# Fitting a nanobody to 8-oxo-dGTP diphosphatase

This site poses a problem of mixed chemistry: greasy side chains that favor burial lie among charged ones that need water or a polar partner. The target is 8-oxo-dGTP diphosphatase from Magnetococcaceae, possibly one domain of it, and the binder is a 118-residue nanobody. All structures and outcomes here are computed, with no binding measurement behind them.

Target sequence: MSAGGAGKPLLLVSAALIEDAAGRVLLTQRKPRAHLPLCWEFPGGKVEAGETPEAALMREMREEVGIEIADLKPWRFVSHDYATFHLLMPLFSCRIASGEPQALDVHAVAWFERDQLRALDWPPADEPLLEALLAQ

Starting nanobody: EVQLQASGGGLVQPGGSLRLSCAASGITFSDYFVSWYRQAPGKQREVVATIGRAGNTYYQDSVEGRFTISRDMAKNTVYLQMNSLKPEDTAVYFCNANRDIYGELNYWGQGTQVTVSS

The predicted pose of the binder on its target:
């Protein structure tokens, strides 16, 4: 099949579900110059050429948040059709192996109680993931 | 056809106030993240404030406590109340409506000039 003839490109993004002992969820705040600026989201980023989704996530956690993560397990994924590309975003459950979360390449980072999550501003693409998380 | 009409700019003395408005046609603001951006001469365009789909508000540090973003759902209009204005707030202000983190479904209004000088 010819990718150049009809298909939209696939955008692959890895994201982390990180919980603490109290069941709070780690989120990052988008930078002022980004699309959907200053909004909160699961930590993560684009998978670059030559990376596995797991390797990309480990790299992003070091670069954005200053942590090492471990025990990555596929949990859910987002599949969402945009006008010019298709988004596939695996969400991995994982733990912090070392380091304390810091806002290194994000506007802020914080822990959220589960009952705070539904009140946040989620893009339509993430709504099914939020519902799956809260149904646990 | 989507149109965002920004208005309310002007010349004001330091310490003064202005209220910007952004009225939309062709979309319903409650489905969008709506932001005010500004661009000063020689600078990159930067976000000032965002109101999300659920109504939460977010502010750049330099304006927090001085500016307030709000929306009127009946008028399909988003406002930026700017108080305690400083010369460094001088810029062209733009409203933006966006639904995604990748720039799809993204609309910009025309700019409105805000000038703060003694």
């Amino acid at each position: 099949m010819s990718a150049g003839g009809a298909g939209k490109p696939l955008l692959l993004v890895s994201a982390a579900l990180i919980e603490d002992a109290a069941g709070r969820v780690l989120l990052t705040q988008r930078k002022p110059r980004a699309h959907l600026p200053l909004c909160w989201e699961f930590p993560g980023g684009k998978v670059e050429a030559g990376e596995t989704p797991e390797a990309a996530l480990m790299r992003e956690m070091r670069e954005e948040v200053g942590i090492e993560i471990a025990d990555l397990k596929p949990w859910r994924f987002v599949s969402h059709d945009y006008a010019t590309f298709h988004l596939l975003m695996p969400l991995f459950s994982c733990r912090i192996a070392s380091g304390e979360p810091q806002a290194l390449d994000v506007h802020a980072v914080a822990w959220f109680e589960r009952d705070q999550l539904r009140a946040l501003d989620w893009p339509p693409a993430d709504e099914p993931l939020l519902e799956a998380l809260l149904a646990q | 056809e989507v149109q965002l009409q920004a208005s309310g700019g002007g010349l004001v003395q330091p310490g003064g106030s202005l209220r910007l408005s952004c009225a939309a046609s062709g979309i319903t603001f409650s489905d969008y993240f709506v932001s005010w951006y500004r661009q000063a001469p020689g600078k990159q365009r930067e976000v000032v404030a965002t109101i999300g789909r659920a109504g939460n508000t977010y502010y750049q540090d330099s304006v927090e406590g001085r500016f307030t973003i709000s929306r009127d759902m009946a008028k399909n209009t988003v406002y930026l109340q700017m108080n305690s204005l400083k010369p460094e707030d001088t810029a062209v202000y733009f409203c933006n409506a966006n639904r995604d983190i990748y720039g799809e479904l993204n609309y910009w209004g025309q700019g409105t000039q805000v000038t703060v000088s003694s």

Numbering runs sequentially along each chain, without an antibody scheme. Each trial alters the incumbent, the best design so far. Substituted residues always belong to the binder, and the partners they touch belong to the target.

## CDR2 beside the target's Asp121

Trial 1. Is this binder improved by R53V? Arg53 hydrogen-bonds through its backbone to Asp121, bonds to the Trp122 backbone, rests on Pro124 and forms a salt bridge with Glu127.

Prediction: It appears not; little changes, and the incumbent stays. Valine keeps only the backbone bond. Elsewhere, the binder's Ile101 gains the target's Pro123, while its Phe33, Val47 and Tyr58 lose some packing. The arginine's salt bridge may be worth little, perhaps because water competes for it.

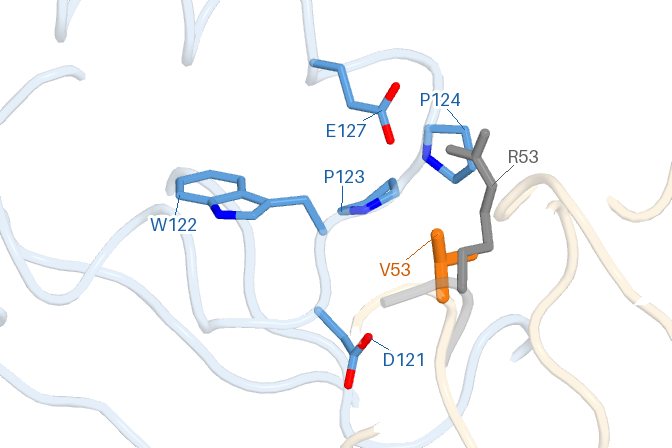
R53V near target Asp121, Trp122, Pro124 and Glu127, with the old side chain gray, the new one orange and target residues blue. The close-ups each come from a single predicted structure, whose polar contacts are dashed; a bond that most other predictions lack is treated as absent in the text.

Trial 2. What verdict describes the binding consequence of G52A? Gly52, in CDR2, only grazes Asp121.

Prediction: Decline. The drop is large, and no reliable pose emerges. Since alanine adds just a methyl group, the loop may depend on glycine's small size or backbone freedom.

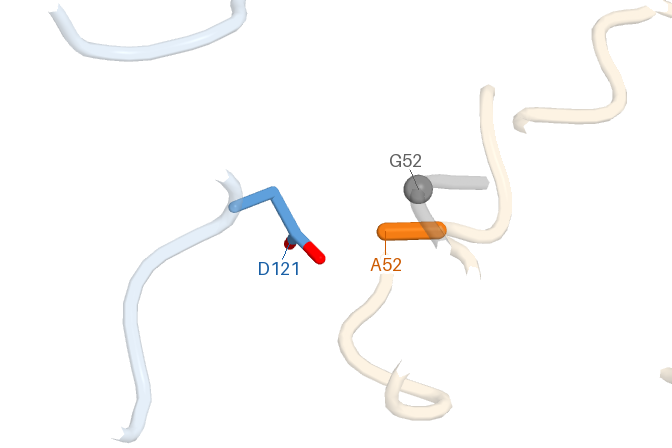
G52A beside target Asp121.

## The target's Tyr82 face and Asp121 loop

Trial 3. Is it true that D100W would leave binding unaffected? Asp100, in CDR3, lies against Tyr82.

Prediction: No, binding would drop sharply. The variant cannot be placed with confidence. Tryptophan might seem a natural partner for tyrosine, but its bulk or the loss of the carboxylate may disturb CDR3.

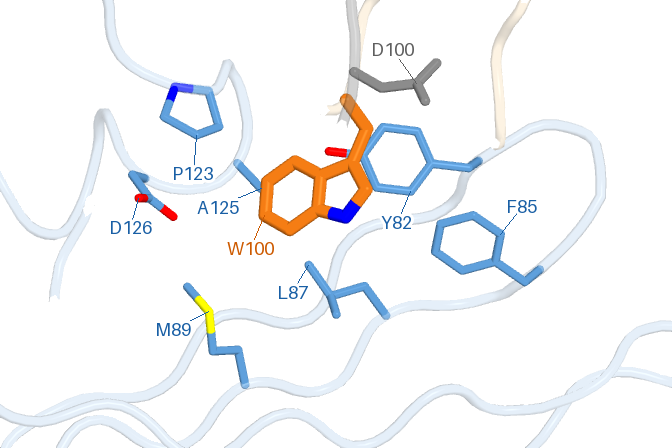
D100W among target Tyr82, Phe85, Leu87, Met89 and Pro123.

Trial 4. Does G52K weaken or strengthen binding? It puts a long, positive side chain where Gly52 brushes the acidic Asp121.

Prediction: It weakens binding greatly, leaving no dependable pose. As with alanine, giving up glycine probably costs more than the side chain can offer, even with an opposite charge nearby.

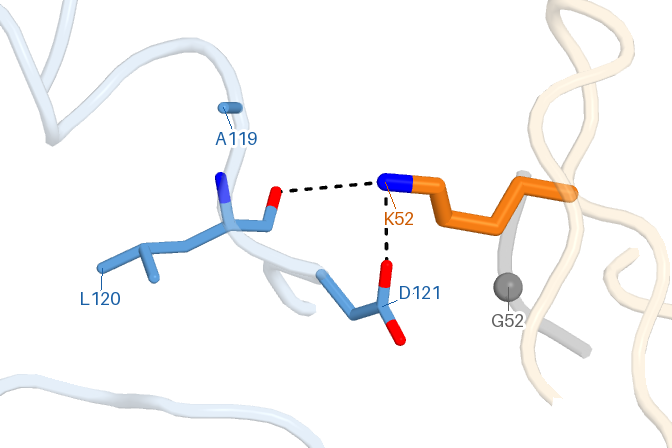
G52K near target Ala119, Leu120 and Asp121.

Trial 5. Do R53D, A54L and D100Y together make this a weaker binder? In CDR2, Arg53 contacts Asp121, Trp122, Pro124 and Glu127, and the Ala54 backbone bonds to Asp121. Asp100 leans on Tyr82.

Prediction: Yes, much weaker, with no trustworthy pose. An acid at 53 could repel Glu127, and tyrosine at 100 resembles the earlier tryptophan, but the blame cannot be divided.

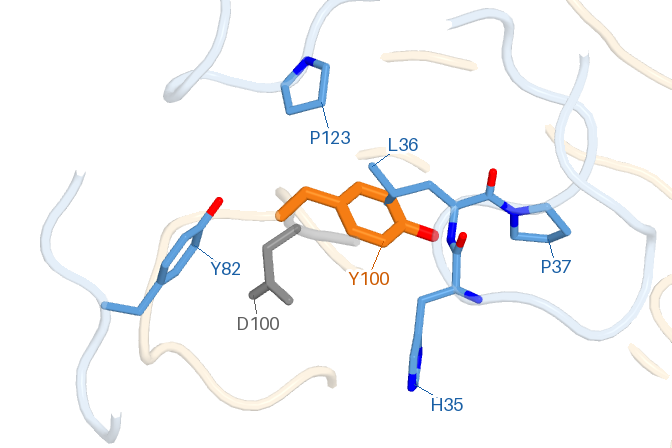
D100Y near target Leu36, Tyr82 and Pro123, with the variant laid onto the earlier design's pose.

Trial 6. Hypothetically, would F33I make binding worse or better? Phe33, in CDR1, nestles against Leu36, Cys39, Asp121, Trp122 and Pro123.

Prediction: Far worse. No convincing complex forms. Isoleucine is also hydrophobic, but it is shorter and branched, and probably cannot span these two target loops as a flat ring does.

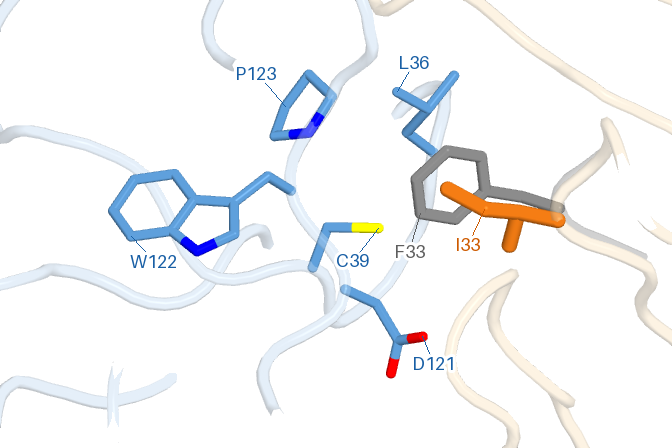
F33I among target Leu36, Cys39, Asp121, Trp122 and Pro123.

Trial 7. Is this binder improved by Y102W? Tyr102, in CDR3, sits in a hydrophobic patch of Leu11, Tyr82, Phe85 and Leu87.

Prediction: It appears not; binding stays about level, and tyrosine remains. Tryptophan keeps those partners and also reaches Val13. The patch seems to accept either ring without rewarding the larger one.

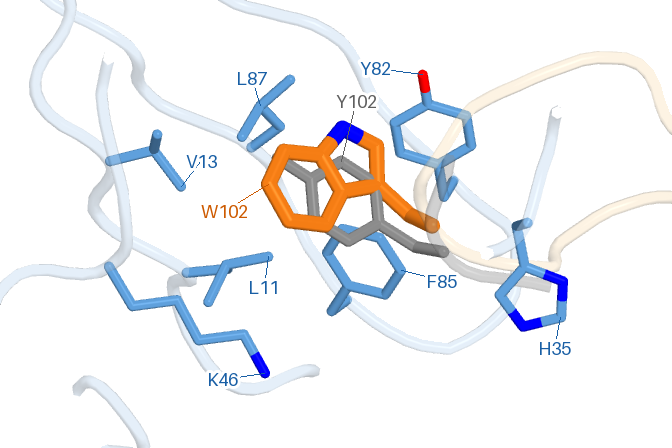
Y102W with target Leu11, Val13, Tyr82, Phe85 and Leu87.

Trial 8. What does D100Q do to binding? A neutral, slightly longer amide replaces the aspartate that touches Tyr82.

Prediction: Decline. It is steep, and the pose becomes uncertain. With tryptophan and glutamine both faring badly, aspartate's charge or short reach seems important, perhaps for shaping CDR3. Its modest target contact does not explain the effect.

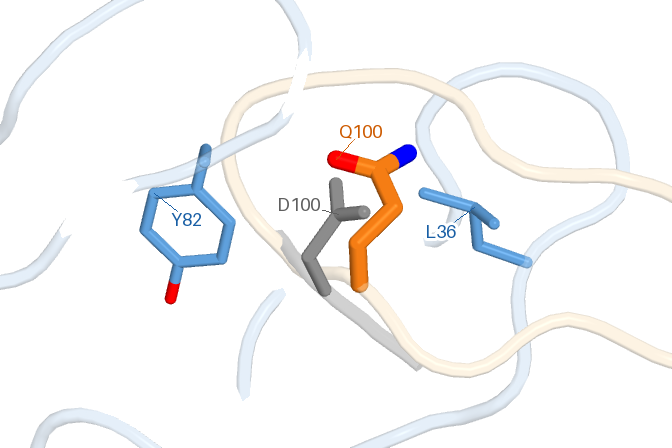
D100Q near target Leu36 and Tyr82.

Trial 9. Is it true that F33I, R53H and G103R would leave binding unaffected? Phe33 spans Leu36, Cys39 and Asp121 through Pro123. Arg53 meets Asp121, Trp122, Pro124 and Glu127, while Gly103 in CDR3 skims His35.

Prediction: No, binding would fall greatly, with no credible pose. F33I does this alone, so little can be learned about its companions.

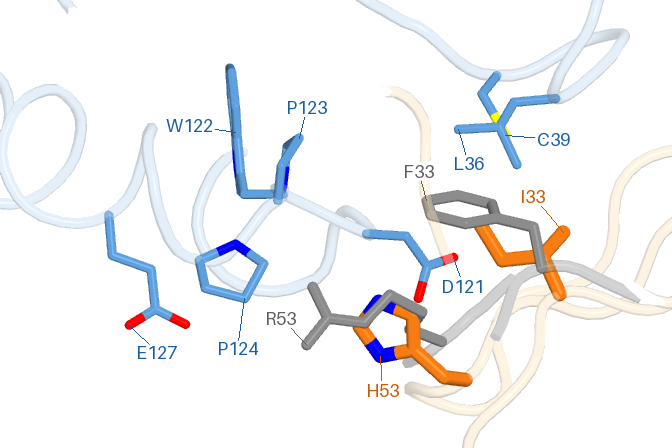
F33I and R53H near target Leu36, Cys39, Asp121, Trp122, Pro124 and Glu127.

## Around the target's Arg30, His35 and Leu36

Trial 10. Does I101R weaken or strengthen binding? Ile101, in CDR3, makes nonpolar contact with Arg30 and Leu36.

Prediction: It strengthens binding, and this variant becomes the incumbent. Arg101 forms salt bridges with Glu41 and Asp126, while lying along Arg30 and bonding to it through the backbone. Reaching these acids apparently outweighs both the nearby positive charge of Arg30 and a lost hydrogen bond between binder Asn98 and target His35.

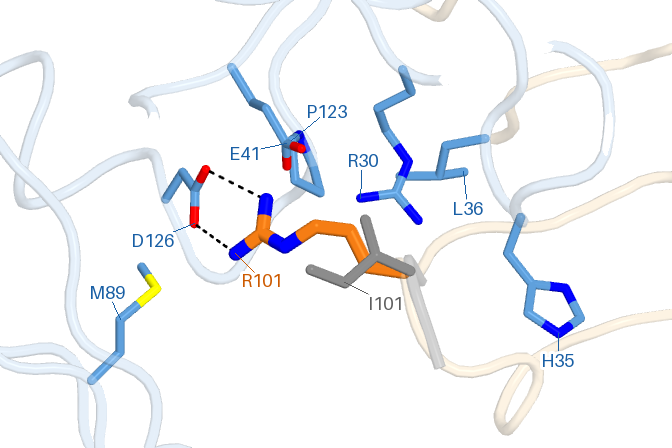
I101R among target Arg30, Leu36, Glu41 and Asp126.

Trial 11. Do F33R, T50I and G52K make this a weaker binder? Phe33 covers Leu36, Cys39 and Asp121 through Pro123. In CDR2, Thr50 lightly touches Pro37 and Cys39, and Gly52 grazes Asp121.

Prediction: Yes, far weaker. Arg33 keeps Leu36 and Cys39, bonds to the Pro37 backbone and pairs with Asp121, but loses Trp122 and Pro123. Ile50 skims Pro37 and Leu38, and Lys52 presses on Asp121. Binder Val47 and Arg53 lose packing on target prolines. The new polar contacts seemingly cannot repay these losses, though no single substitution is isolated.

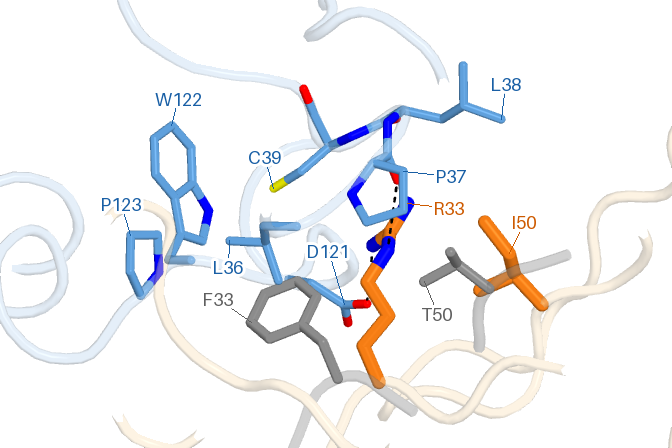
F33R and T50I near target Leu36, Pro37, Leu38, Cys39 and Asp121.

Trial 12. Hypothetically, would N106S make binding worse or better? Asn106, near the end of CDR3, makes only glancing contact with His35.

Prediction: Better, and Ser106 joins Arg101 in the incumbent. Serine has no persistent target partner, so the contacts do not explain the gain.

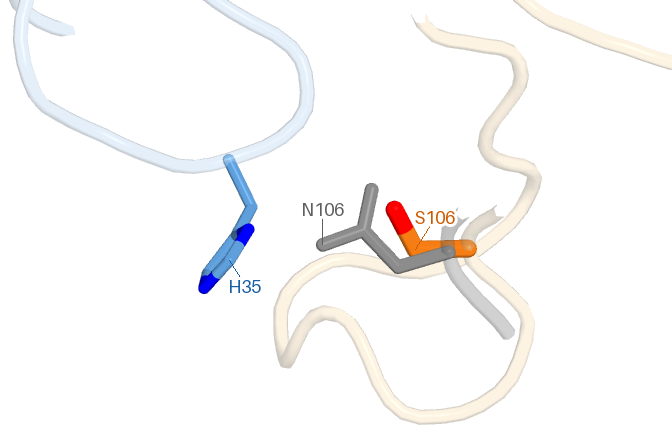
N106S near target His35.

Trial 13. Is this binder improved by G52Y, G55L and G103S? Gly52 brushes Asp121, the backbone of Gly55 in CDR2 bonds to that same aspartate, and Gly103 skims His35.

Prediction: It appears not; binding worsens greatly, and no pose is reliable. Replacing these glycines could crowd or strain both loops. The earlier results at 52 make that position a suspect, without clearing the others.

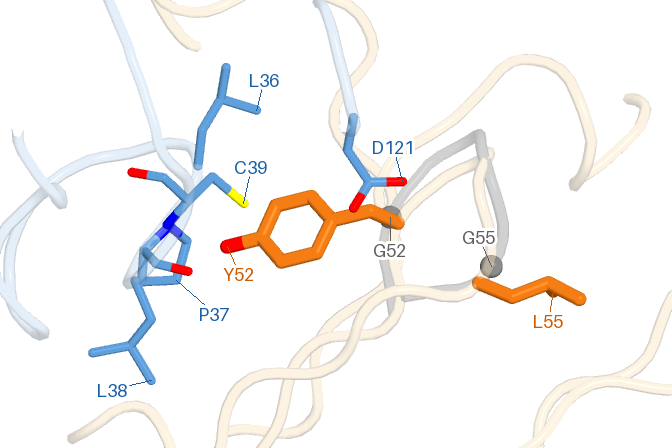
G52Y and G55L near target Leu36, Pro37, Leu38, Cys39 and Asp121, with the variant laid onto the earlier design's pose.

## CDR3 and its neighboring loops

Trial 14. What verdict sums up the effect of R53I, N98D and R101I on binding? Arg53 contacts Asp121, Trp122, Pro124 and Glu127. Asn98, in CDR3, rests on Leu36, and Arg101 lies along Arg30 while pairing with Glu41 and Asp126.

Prediction: Decline. Ile53 retains only Asp121 and Pro124, while Asp98 keeps Leu36 and adds packing and a hydrogen bond with His35. Ile101 touches Arg30, Leu36 and Pro123 but cannot form salt bridges. Undoing I101R is a likely cause, although the combination cannot prove it.

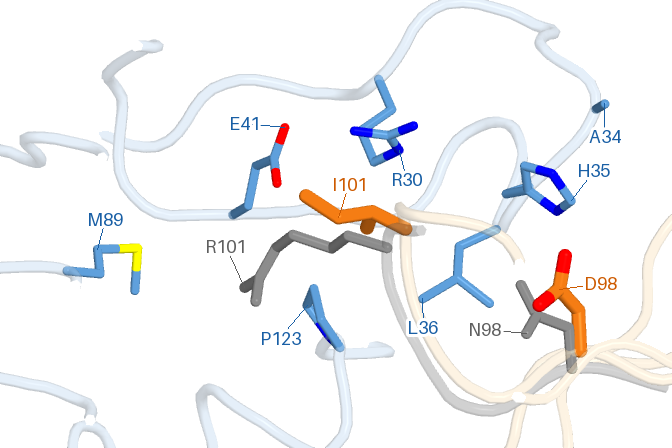
R101I and N98D near target Arg30, His35, Leu36, Glu41 and Pro123.

Trial 15. Is it true that A54H would leave binding unaffected? Ala54 meets Asp121 through a backbone hydrogen bond.

Prediction: No, binding would drop. His54 keeps that bond and adds packing on Asp121, but the binder's neighboring Gly55 loses its own backbone bond to the aspartate. The larger side chain may nudge the turn out of alignment.

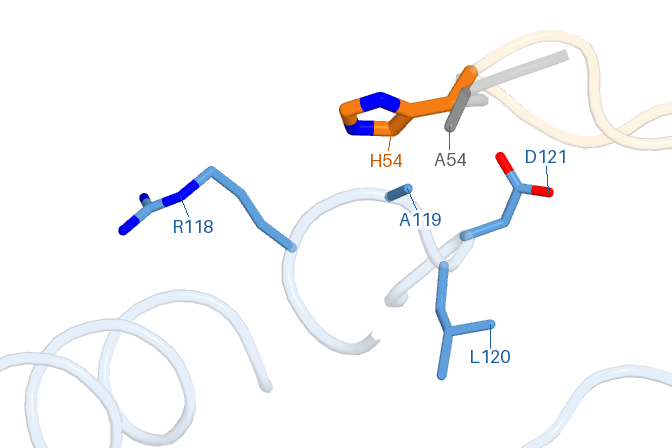
A54H beside target Arg118, Ala119, Leu120 and Asp121.

Trial 16. Does R101A weaken or strengthen binding? Arg101 lies against Arg30, bonds to it through the backbone and bridges to Glu41 and Asp126.

Prediction: It weakens binding. Alanine preserves only the backbone bond. Removing the like charge beside Arg30 does not compensate, which supports the inference that arginine earns its place by reaching the acids.

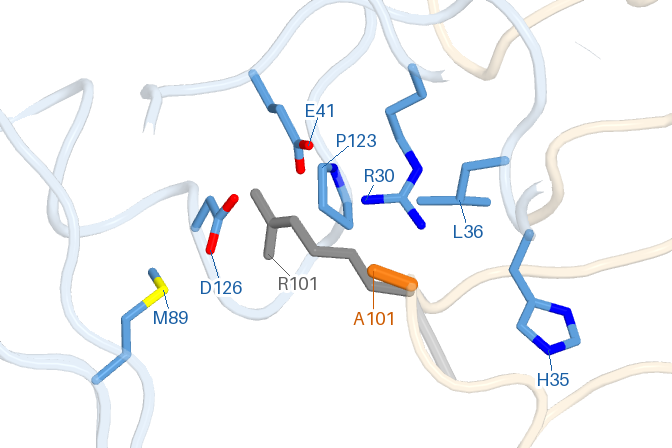
R101A among target Arg30, Leu36, Glu41 and Asp126.

Trial 17. Do F33Y, N98V and E104D make this a weaker binder? Phe33 contacts Leu36, Cys39 and Asp121 through Pro123, and Asn98 touches Leu36. Glu104, in CDR3, lies on Tyr82 and Phe85 and hydrogen-bonds to Thr84 and the backbone of Ala83 and Thr84.

Prediction: Yes, weaker. Tyr33 trades packing on Trp122 for bonds to the Asp121 and Trp122 backbone. Val98 keeps Leu36, and Asp104 keeps the glutamate's contacts while adding packing on Ala83. Binder Ala54, Asp100 and Arg101 also gain contacts. Burying the tyrosine hydroxyl could be costly, but the contacts offer no clear explanation.

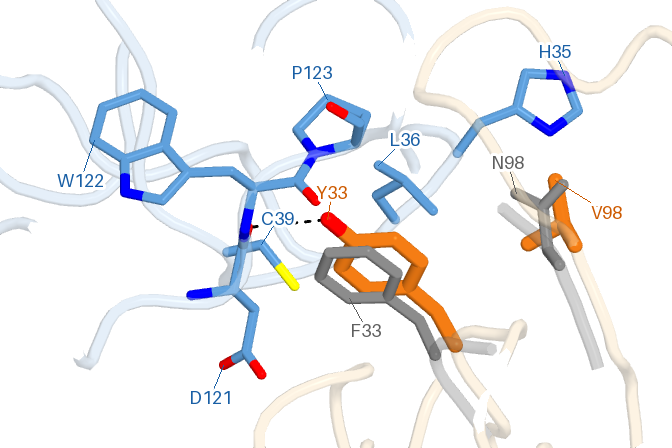
F33Y and N98V near target His35, Leu36, Cys39, Asp121 and Trp122.

Trial 18. Hypothetically, would Y59W, N98D and L105E make binding worse or better? Tyr59, in CDR2, grazes Leu38. In CDR3, Asn98 rests on Leu36 and Leu105 has no lasting partner.

Prediction: Better, and all three are kept. Asp98 holds Leu36 while packing against and hydrogen-bonding to His35, a suitable partner for a carboxylate. Trp59 still only grazes Leu38, Glu105 finds no steady contact, and binder Arg101 loses its backbone bond to Arg30. Asp98 is a plausible contributor, but it is never tested alone and also appears in the weaker variant of trial 14.

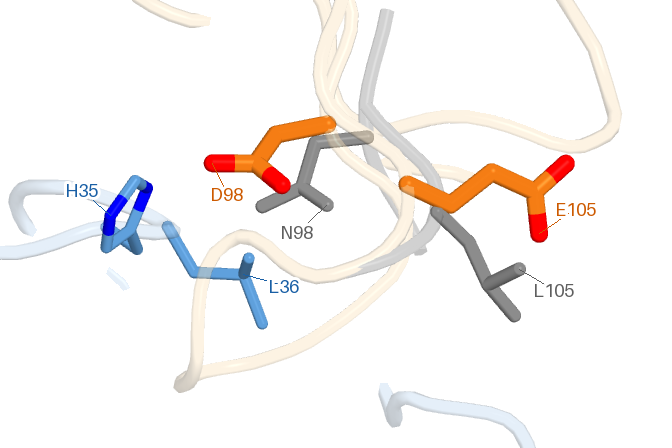
N98D and L105E near target His35 and Leu36.

## What this target wants

The best design carries Y59W, N98D, I101R, L105E and N106S. Its modelled interface is confident, and it is predicted to bind far better than the starting nanobody.

Final nanobody: EVQLQASGGGLVQPGGSLRLSCAASGITFSDYFVSWYRQAPGKQREVVATIGRAGNTYWQDSVEGRFTISRDMAKNTVYLQMNSLKPEDTAVYFCNADRDRYGEESYWGQGTQVTVSS

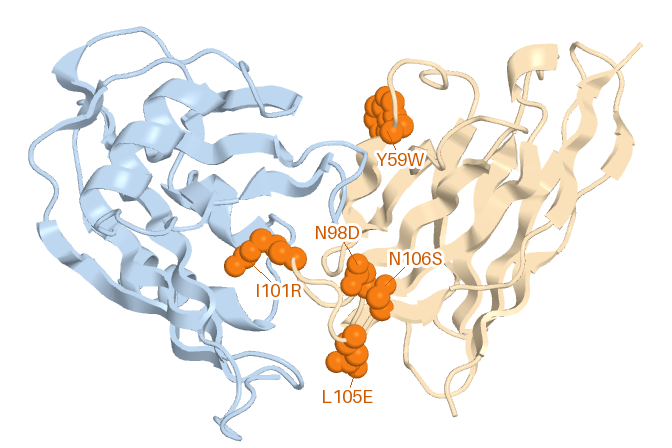
The final complex, with the target pale blue, the binder pale orange and side chains that differ from the start as orange spheres.

The predictions favor phenylalanine at binder position 33, spanning the target's Leu36, Cys39, Trp122 and Pro123, and tyrosine or tryptophan at 102 in the patch around Tyr82 and Phe85. At 101 they favor arginine, long and positive enough to reach the target's Glu41 and Asp126.

Around the target's Asp121, they favor a compact CDR2 turn with Gly52, Ala54 and Gly55, supported by hydrogen bonds from binder Asn56 and Tyr58. Position 53 accepts valine as well as arginine. In CDR3, Asp100 is worth preserving, and Glu104 supplies hydrogen bonds to the target's Ala83 and Thr84. Ser106 is favored for unclear reasons, and Trp59, Asp98 and Glu105 only as a group.

The computed outcomes argue against a side chain at 52, bulk at 54, isoleucine at 33, and replacing Asp100 or Arg101. Extra contacts alone are a poor guide here, since they can accompany an unchanged or weaker predicted affinity.